# Reading the interface of a minibinder against RsfS

The starting design is a helical minibinder of 65 residues that lays its second and third helices against the ribosomal silencing factor RsfS. Every structure and binding outcome here is a computed prediction, with no affinity measurement behind it.

Target sequence: MKPRSSKTLAINIAKIASEKLASTILILELKNVESAPADYFVICSTHSQPQTKSVFDEIYYQIKNLGITLPKIEGLDSLDWILLDYFDVVVHVMTEEARNFYKLEKLWSDAKFFTLDEENKPISFKRENLKKMFSAPTV

Starting binder: MSKLTDEEVEELRRELAAKESWIEFIKAALKELLKVEDEEEQKELIKLFQELQKEWREEKRAEER

Folding the sequences together gives this model.
Amino acid sequence: MKPRSSKTLAINIAKIASEKLASTILILELKNVESAPADYFVICSTHSQPQTKSVFDEIYYQIKNLGITLPKIEGLDSLDWILLDYFDVVVHVMTEEARNFYKLEKLWSDAKFFTLDEENKPISFKRENLKKMFSAPTV
Amino acid sequence: MSKLTDEEVEELRRELAAKESWIEFIKAALKELLKVEDEEEQKELIKLFQELQKEWREEKRAEER
Repeated sequence: MKPRSSKTLAINIAKIASEKLASTILILELKNVESAPADYFVICSTHSQPQTKSVFDEIYYQIKNLGITLPKIEGLDSLDWILLDYFDVVVHVMTEEARNFYKLEKLWSDAKFFTLDEENKPISFKRENLKKMFSAPTV
Repeated sequence: MSKLTDEEVEELRRELAAKESWIEFIKAALKELLKVEDEEEQKELIKLFQELQKEWREEKRAEER
């Protein structure tokens, strides 16, 4: 189904990442952030650089097939952090190592956070989990 | 570790404006954020970086016409 809004596009992308077994999938709603660069971020983790490429490929092809304008792409040379810029939605596909090292969600900690439940439906991401992400060191 | 001066903010603005990609912008911003230990100063710095990234993106779009 072709997404009609940036929210629906972000949710569809998160579902694709889930289908490719990406983990720690977060959707950040930025509309209440005073100086937001986009409407939504989708951030997910992968086990390896090959999986990062596989998740990227699936997102790219499925969203293209829905008739959505092609994104600007960064990070294909290293595969530890790939970014897809769909203008109103920005997607980050990162290895677990890169995700834990950079903790990029910290820059938008004032956003509304959502994740996917077991049926791939968006649900609110609990505030206690945000504090754990930002206060705990990563190994 | 202290609050950034106006001069330090301007230097950081110039440094971040020179980045050519989202990923490099975000990496540089997070590097500066990690130097700050005080939670309230971190919140202020986060707001500054959000503003700078929005400006950076608008400038990159303008350069593309």

On helix 2, the backbone of binder Trp22 and Ile23 hydrogen-bonds to the target's Glu74, while Ile23, Ile26 and Leu30 cover a surface formed by target Trp81, Leu83, Tyr102, Leu104, Leu107 and Trp108. Helix 3 sets Ile46, Phe49 and Gln50 against the target's Leu107, and farther along, Arg57 and Glu64 form salt bridges with target Asp85 and Lys72.

Each mutant is built on and compared with the baseline, the best design so far. Substitutions always refer to the binder.

## 1. Gln50Arg

Problem: What does Gln50Arg, a positive charge on helix 3, do to binding?

Solution: It is predicted to be tolerated, and the baseline stays. Like glutamine, arginine hydrogen-bonds to the backbone of target Leu107 and rests on Trp108, but it turns the hydrogen bond with target Asp110 into a salt bridge. Exposed ion pairs compete with water, which may explain the lack of gain.

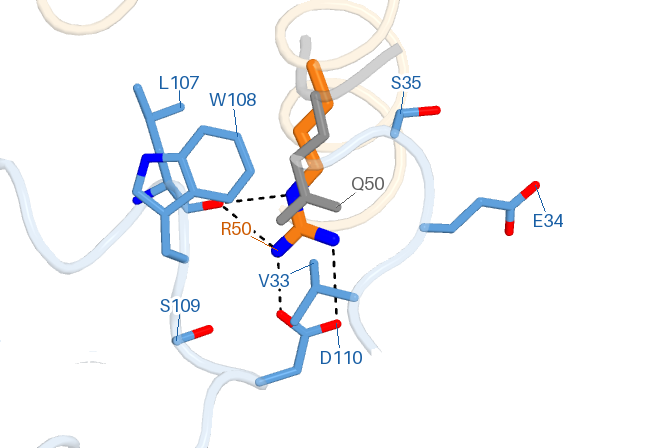
Gln50Arg near target Leu107, Trp108 and Asp110, with the old side chain gray, the new one orange and target residues blue. Dashes in these pictures mark polar contacts in a single prediction; the text counts only contacts that most of the models share.

## 2. Ile23Thr + Lys27Gln + Leu30Met + Gln50Tyr

Problem: How does Ile23Thr + Lys27Gln + Leu30Met + Gln50Tyr fare?

Solution: This mutant is predicted to impair binding and is dropped. Thr23 and Gln27 add hydrogen bonds to target Glu74 and Tyr102, respectively. However, Met30 loses leucine's contact with target Tyr102 and Leu104, and Tyr50 spreads onto target Val33 and Ser35 while giving up the hydrogen bond to Asp110. Either loss could matter, but neither is isolated.

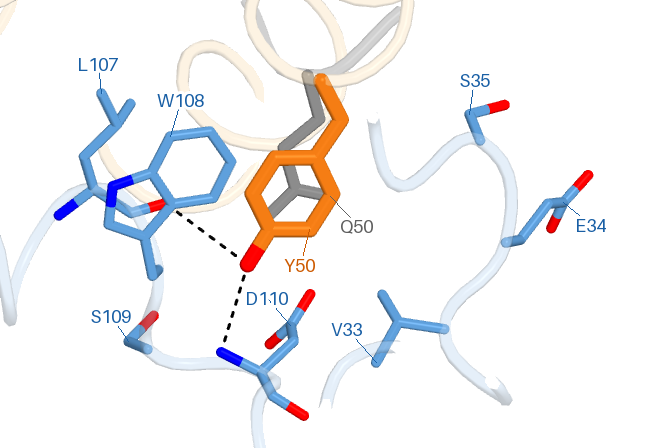
Gln50Tyr with target Val33, Ser35, Leu107, Trp108 and Asp110.

## 3. Trp22Ile + Arg57Lys + Glu59Tyr + Glu64Ala

Problem: What follows from Trp22Ile + Arg57Lys + Glu59Tyr + Glu64Ala?

Solution: Predicted binding is essentially unchanged, so the baseline holds. Ile22 retains tryptophan's contact with target Leu83 but leaves Pro37, Phe41, Asp85 and Val90. Lys57 preserves the salt bridge to target Asp85 and the backbone hydrogen bonds to Pro37 and Phe87. Ala64 forfeits the bridge to target Lys72, and position 59 stays off the interface. The lost contacts may be dispensable, although gains and losses could cancel.

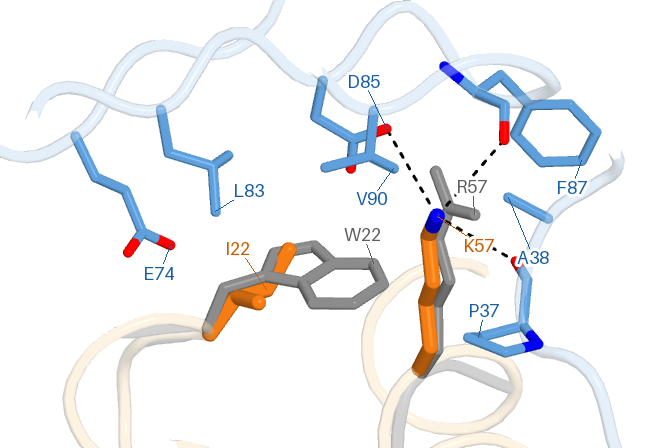
Trp22Ile and Arg57Lys among target Pro37, Glu74, Leu83, Asp85 and Phe87.

## 4. Ser21Lys + Ile23Leu + Lys27Leu + Phe49Asn

Problem: How does the complex respond to Ser21Lys + Ile23Leu + Lys27Leu + Phe49Asn?

Solution: The set is predicted to destabilize it and is not kept. Lys21 and Leu27 touch the same residues as their predecessors, but Leu23 no longer reaches target Leu83, and Asn49 only grazes target Leu107, where phenylalanine lay. Thinner hydrophobic coverage is a plausible cause.

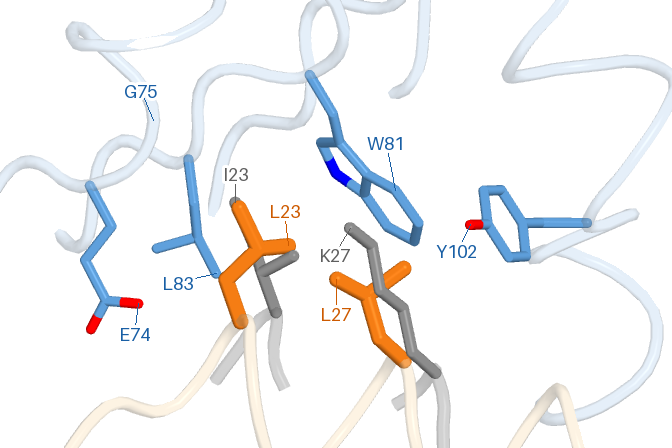
Ile23Leu and Lys27Leu beside target Glu74, Trp81, Leu83 and Tyr102.

## 5. Gln50Glu

Problem: What about a negative charge on helix 3, Gln50Glu?

Solution: The substitution is predicted to be neutral, and Gln50 remains. Glutamate lacks the amide's donor group, so the hydrogen bonds to target Leu107 and Asp110 disappear. It keeps contact with target Trp108 and adds Val33, while binder Lys54 reaches target Pro37. Those hydrogen bonds appear replaceable in this baseline.

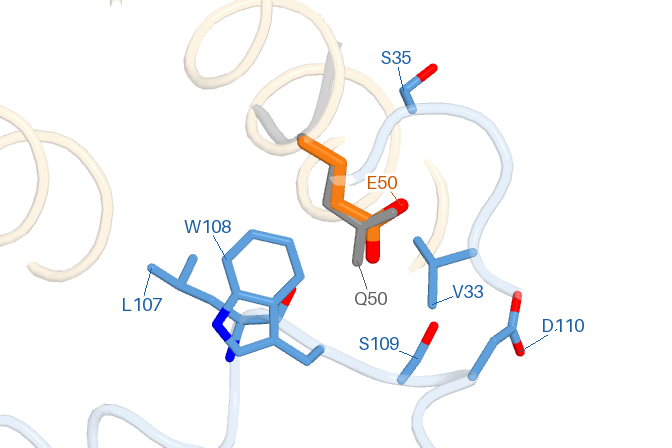
Gln50Glu near target Val33, Leu107, Trp108 and Asp110.

## 6. Ile23Ser + Leu33Phe + Lys54Gln + Arg61Ser

Problem: Where does Ile23Ser + Leu33Phe + Lys54Gln + Arg61Ser leave the design?

Solution: The combination is predicted to be damaging and is set aside. Ser23 gains a hydrogen bond to target Glu74 but abandons Trp81 and Leu83, and Ser61 loses arginine's contact with target Phe87. Phe33 adds target Leu107, while Gln54 stays on target Ser35. The serines may leave too much nonpolar surface uncovered.

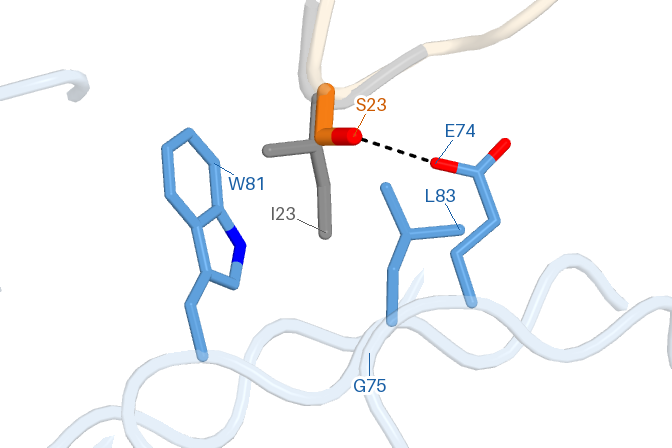
Ile23Ser beside target Glu74, Trp81 and Leu83.

## 7. Ile23Thr

Problem: What does Ile23Thr do on its own?

Solution: It is predicted to be tolerated, without displacing the baseline. Threonine branches like isoleucine and still lies against target Trp81 and Leu83, while also hydrogen-bonding to Glu74. The second mutant's setback therefore probably involves its other substitutions.

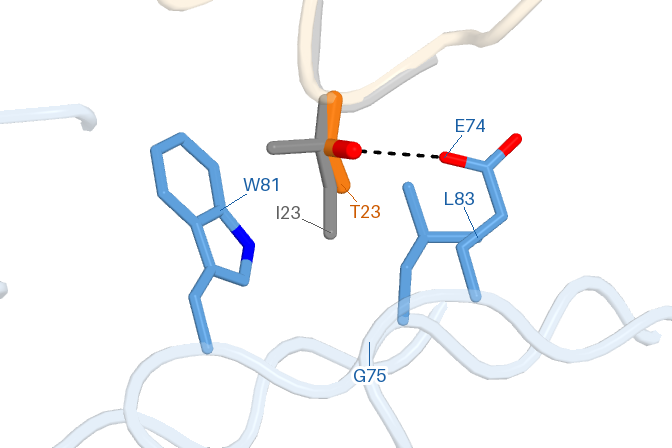
Ile23Thr beside target Glu74, Trp81 and Leu83.

## 8. Trp22Ser

Problem: What happens when Trp22Ser shrinks a side chain at the start of helix 2?

Solution: The change is predicted to improve binding, and this mutant becomes the baseline. Tryptophan's contacts with target Pro37, Phe41, Leu83, Asp85 and Val90 vanish. Serine keeps the backbone hydrogen bond to target Glu74 and adds another through its hydroxyl, while binder Lys54 meets target Pro37. A small polar residue may let the helix settle more comfortably beside the carboxylate.

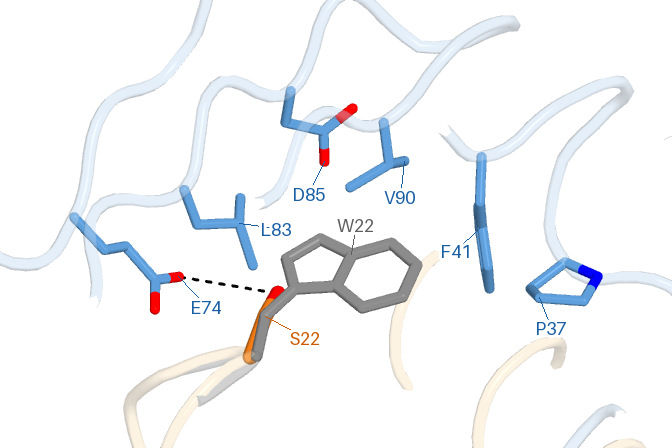
Trp22Ser with target Pro37, Phe41, Glu74, Leu83, Asp85 and Val90.

## 9. Gln50Arg

Problem: How does Gln50Arg behave with Ser22 in place?

Solution: Here it is predicted to impair binding, so Gln50 stays. Arginine again forms a salt bridge with target Asp110 and retains Leu107 and Trp108, but binder Lys54 loses target Pro37. These contacts do not clearly explain the difference from the first mutant, which suggests that a substitution's effect depends on its background.

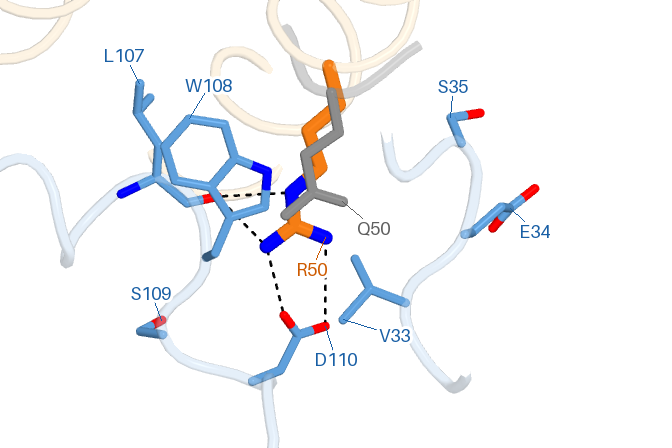
Gln50Arg near target Ser35, Leu107, Trp108 and Asp110.

## 10. Gln53Tyr

Problem: What comes of Gln53Tyr, an aromatic ring midway along helix 3?

Solution: It is predicted to stabilize the complex and is carried forward. Glutamine touched only target Trp108, whereas tyrosine spans Trp108 and Pro37. Aromatic rings sit well against proline, and this one probably recovers surface vacated by binder Trp22. Ser22 loses its side-chain hydrogen bond to target Glu74, so that bond seems inessential.

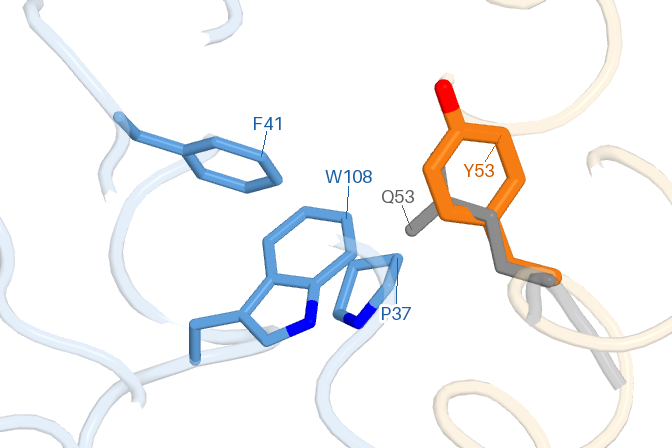
Gln53Tyr with target Pro37, Phe41 and Trp108.

## 11. Glu41Leu

Problem: Does Glu41Leu, early in helix 3, alter binding?

Solution: No real change is predicted, and the baseline stands. Neither side chain makes lasting contact with the target, so the added hydrophobicity has no partner there.

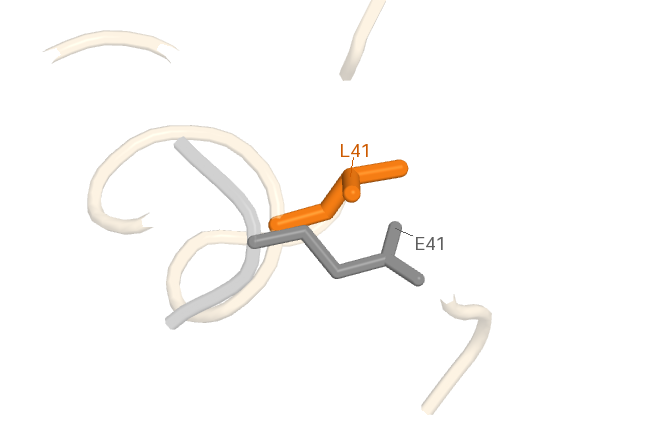
Glu41Leu, with no target residue near enough to be drawn.

## 12. Ser22Val

Problem: What is the effect of Ser22Val at the start of helix 2?

Solution: Valine is predicted to be damaging, and serine is retained. The backbone hydrogen bond to target Glu74 survives, and the side chain adds contact with Glu74 and Leu83. Since serine also outperforms tryptophan, the inference is that this position prefers something small and polar to extra nonpolar contact.

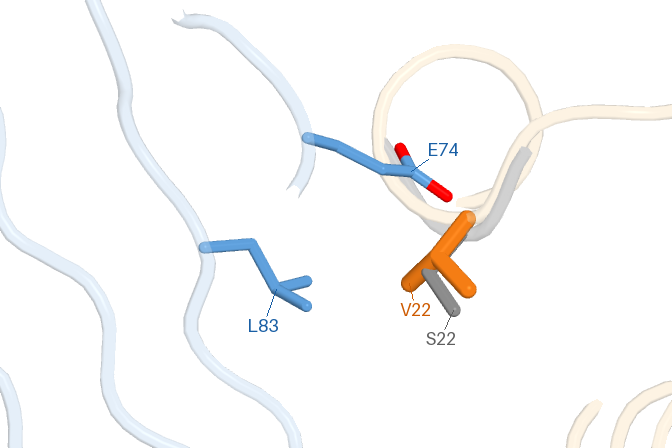
Ser22Val beside target Glu74 and Leu83.

## 13. Ile23Arg

Problem: How does a long, charged side chain on helix 2, Ile23Arg, compare?

Solution: It is predicted to be tolerated, and Ile23 stays. Arginine still covers target Trp81 and Leu83, adding a salt bridge to Glu74 and a hydrogen bond to the Trp81 backbone. As with threonine, preserved packing seems sufficient, and extra polar bonds bring no clear gain.

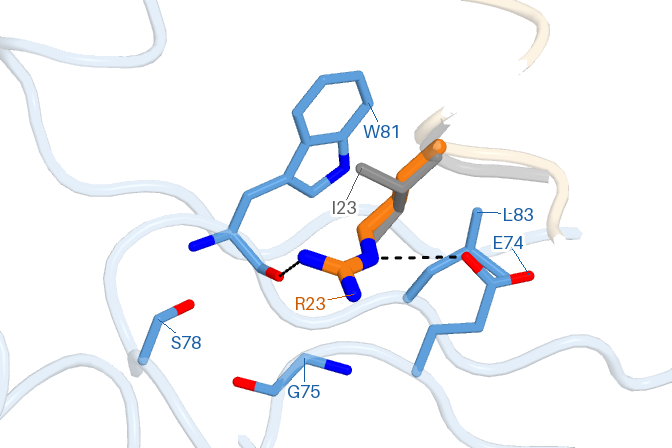
Ile23Arg with target Glu74, Trp81 and Leu83.

## 14. Leu30Ile

Problem: Does the position of the side-chain branch matter in Leu30Ile?

Solution: Binding is predicted to stay about the same, leaving Leu30 in place. In this baseline, leucine touches target Tyr102 and Leu104, while isoleucine touches Tyr102 and Leu107. Trading one hydrophobic neighbor for another looks like an even exchange.

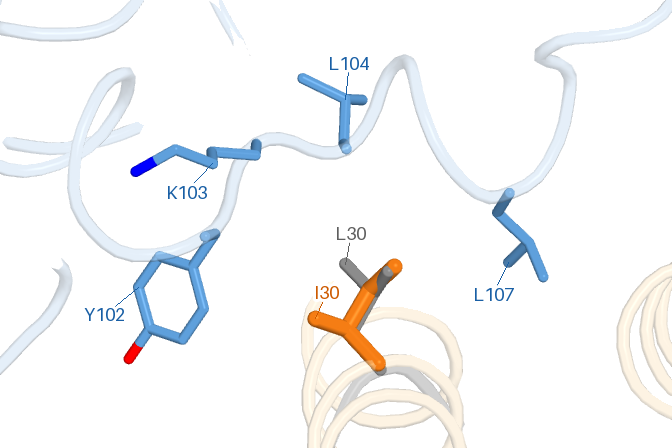
Leu30Ile among target Tyr102, Leu104 and Leu107.

## 15. Glu51Lys

Problem: What does the charge reversal Glu51Lys do on helix 3?

Solution: It is predicted to be neutral and is not adopted. Glutamate leans on target Ser35, which lysine merely brushes. With no charged partner engaged, this position probably contributes little.

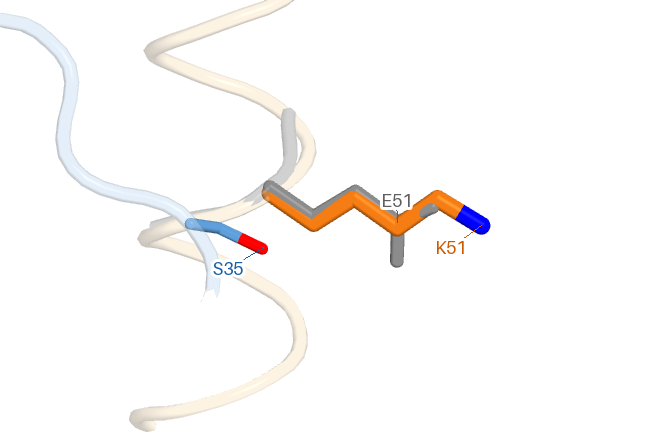
Glu51Lys next to target Ser35.

## 16. Tyr53Trp

Problem: What does a larger ring, Tyr53Trp, bring?

Solution: The mutant is predicted to destabilize the complex, so Tyr53 remains. Tryptophan keeps target Pro37 and Trp108 and extends to Phe41 and Val90. The contacts alone do not explain the decline, though the bigger ring may crowd a space that tyrosine fits.

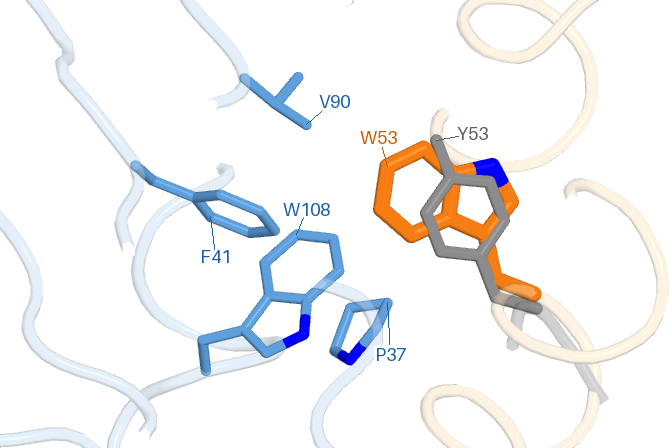
Tyr53Trp with target Pro37, Phe41, Val90 and Trp108.

## 17. Leu30Phe + Leu33Met + Gln50Tyr + Arg57Tyr

Problem: How does Leu30Phe + Leu33Met + Gln50Tyr + Arg57Tyr turn out?

Solution: It is predicted to impair binding severely and is discarded. Tyr57 hydrogen-bonds to target Asp85 but loses arginine's salt bridge and its bonds to the backbone of target Pro37 and Phe87. Tyr50 gains target Val33 and Ser35 but loses Asp110. Phe30 exchanges target Leu104 for Phe101 and Leu107, and Met33 settles on target Lys106 and Leu107. The broken network at position 57 is a likely contributor, though added bulk elsewhere could share the blame.

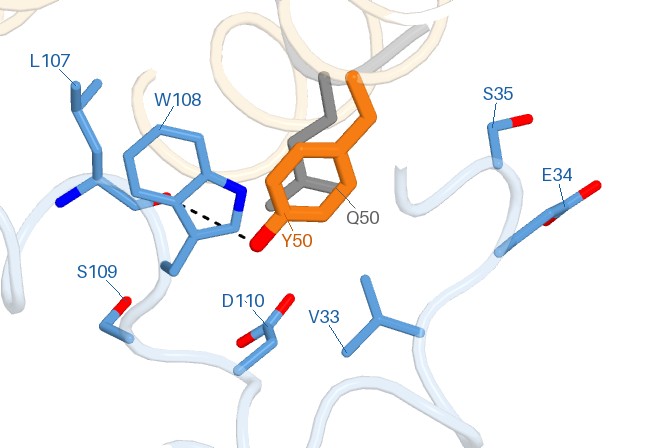
Gln50Tyr near target Val33, Ser35, Leu107, Trp108 and Asp110.

## 18. Ile26Leu + Lys31Glu + Leu34Gln + Arg65Gln

Problem: What results from Ile26Leu + Lys31Glu + Leu34Gln + Arg65Gln?

Solution: The set is predicted to be advantageous and becomes the baseline. Leu26 keeps target Trp81 and Trp108 and adds Leu104. Two previously uninvolved positions join in, as Glu31 touches and hydrogen-bonds to target Tyr102 and Gln34 bonds to the backbone of target Phe101. Binder Leu30 and Ile46 regain target Leu107, while position 65 remains outside the interface. Fuller packing with a polar rim plausibly explains the gain, but no single substitution can be credited.

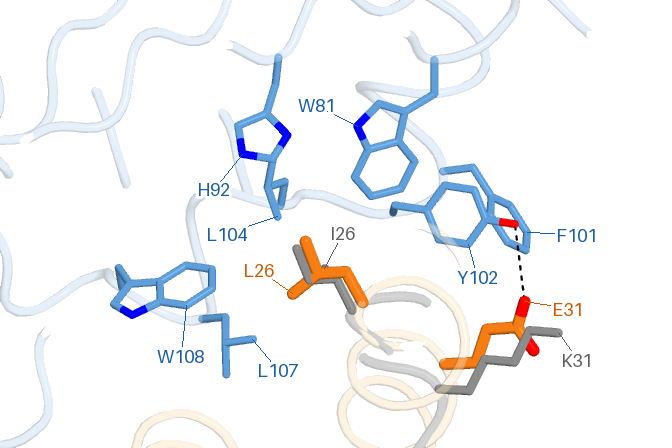
Ile26Leu and Lys31Glu with target Trp81, Phe101, Tyr102, Leu104 and Trp108.

## What RsfS asks of a binder

The best design carries Trp22Ser + Ile26Leu + Lys31Glu + Leu34Gln + Gln53Tyr + Arg65Gln. It is predicted to improve binding greatly over the start, with a confidently modelled interface.

Final binder: MSKLTDEEVEELRRELAAKESSIEFLKAALEELQKVEDEEEQKELIKLFQELYKEWREEKRAEEQ

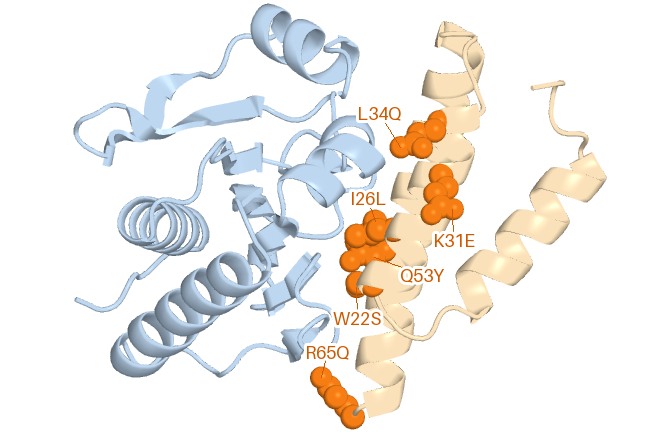
The whole final complex, with the target pale blue, the binder pale orange and side chains that differ from the start as orange spheres.

The predictions favor a hydrophobic core, with binder positions 23, 26 and 30 covering target Trp81, Leu83, Tyr102, Leu104 and Trp108, and Ile46 and Phe49 covering target Leu107. Position 23 accepts isoleucine, threonine or arginine, all of which reach both target Trp81 and Leu83. Position 22 does best with small, polar serine beside target Glu74, and position 53 with tyrosine between target Pro37 and Trp108.

Around that core, they favor glutamine at 50 and a positive hydrogen-bond donor at 57, facing target Asp85 and the nearby backbone. Glu31 and Gln34 supply polar partners for target Tyr102 and Phe101, although their benefit is seen only within a group.

The predictions argue against tryptophan at 22 or 53, valine at 22 and, once Ser22 is present, arginine at 50. Less certainly, they discourage tyrosine at 50 or 57 and changes that uncover the hydrophobic patch. On this surface, added contacts or salt bridges do not by themselves mean better predicted binding.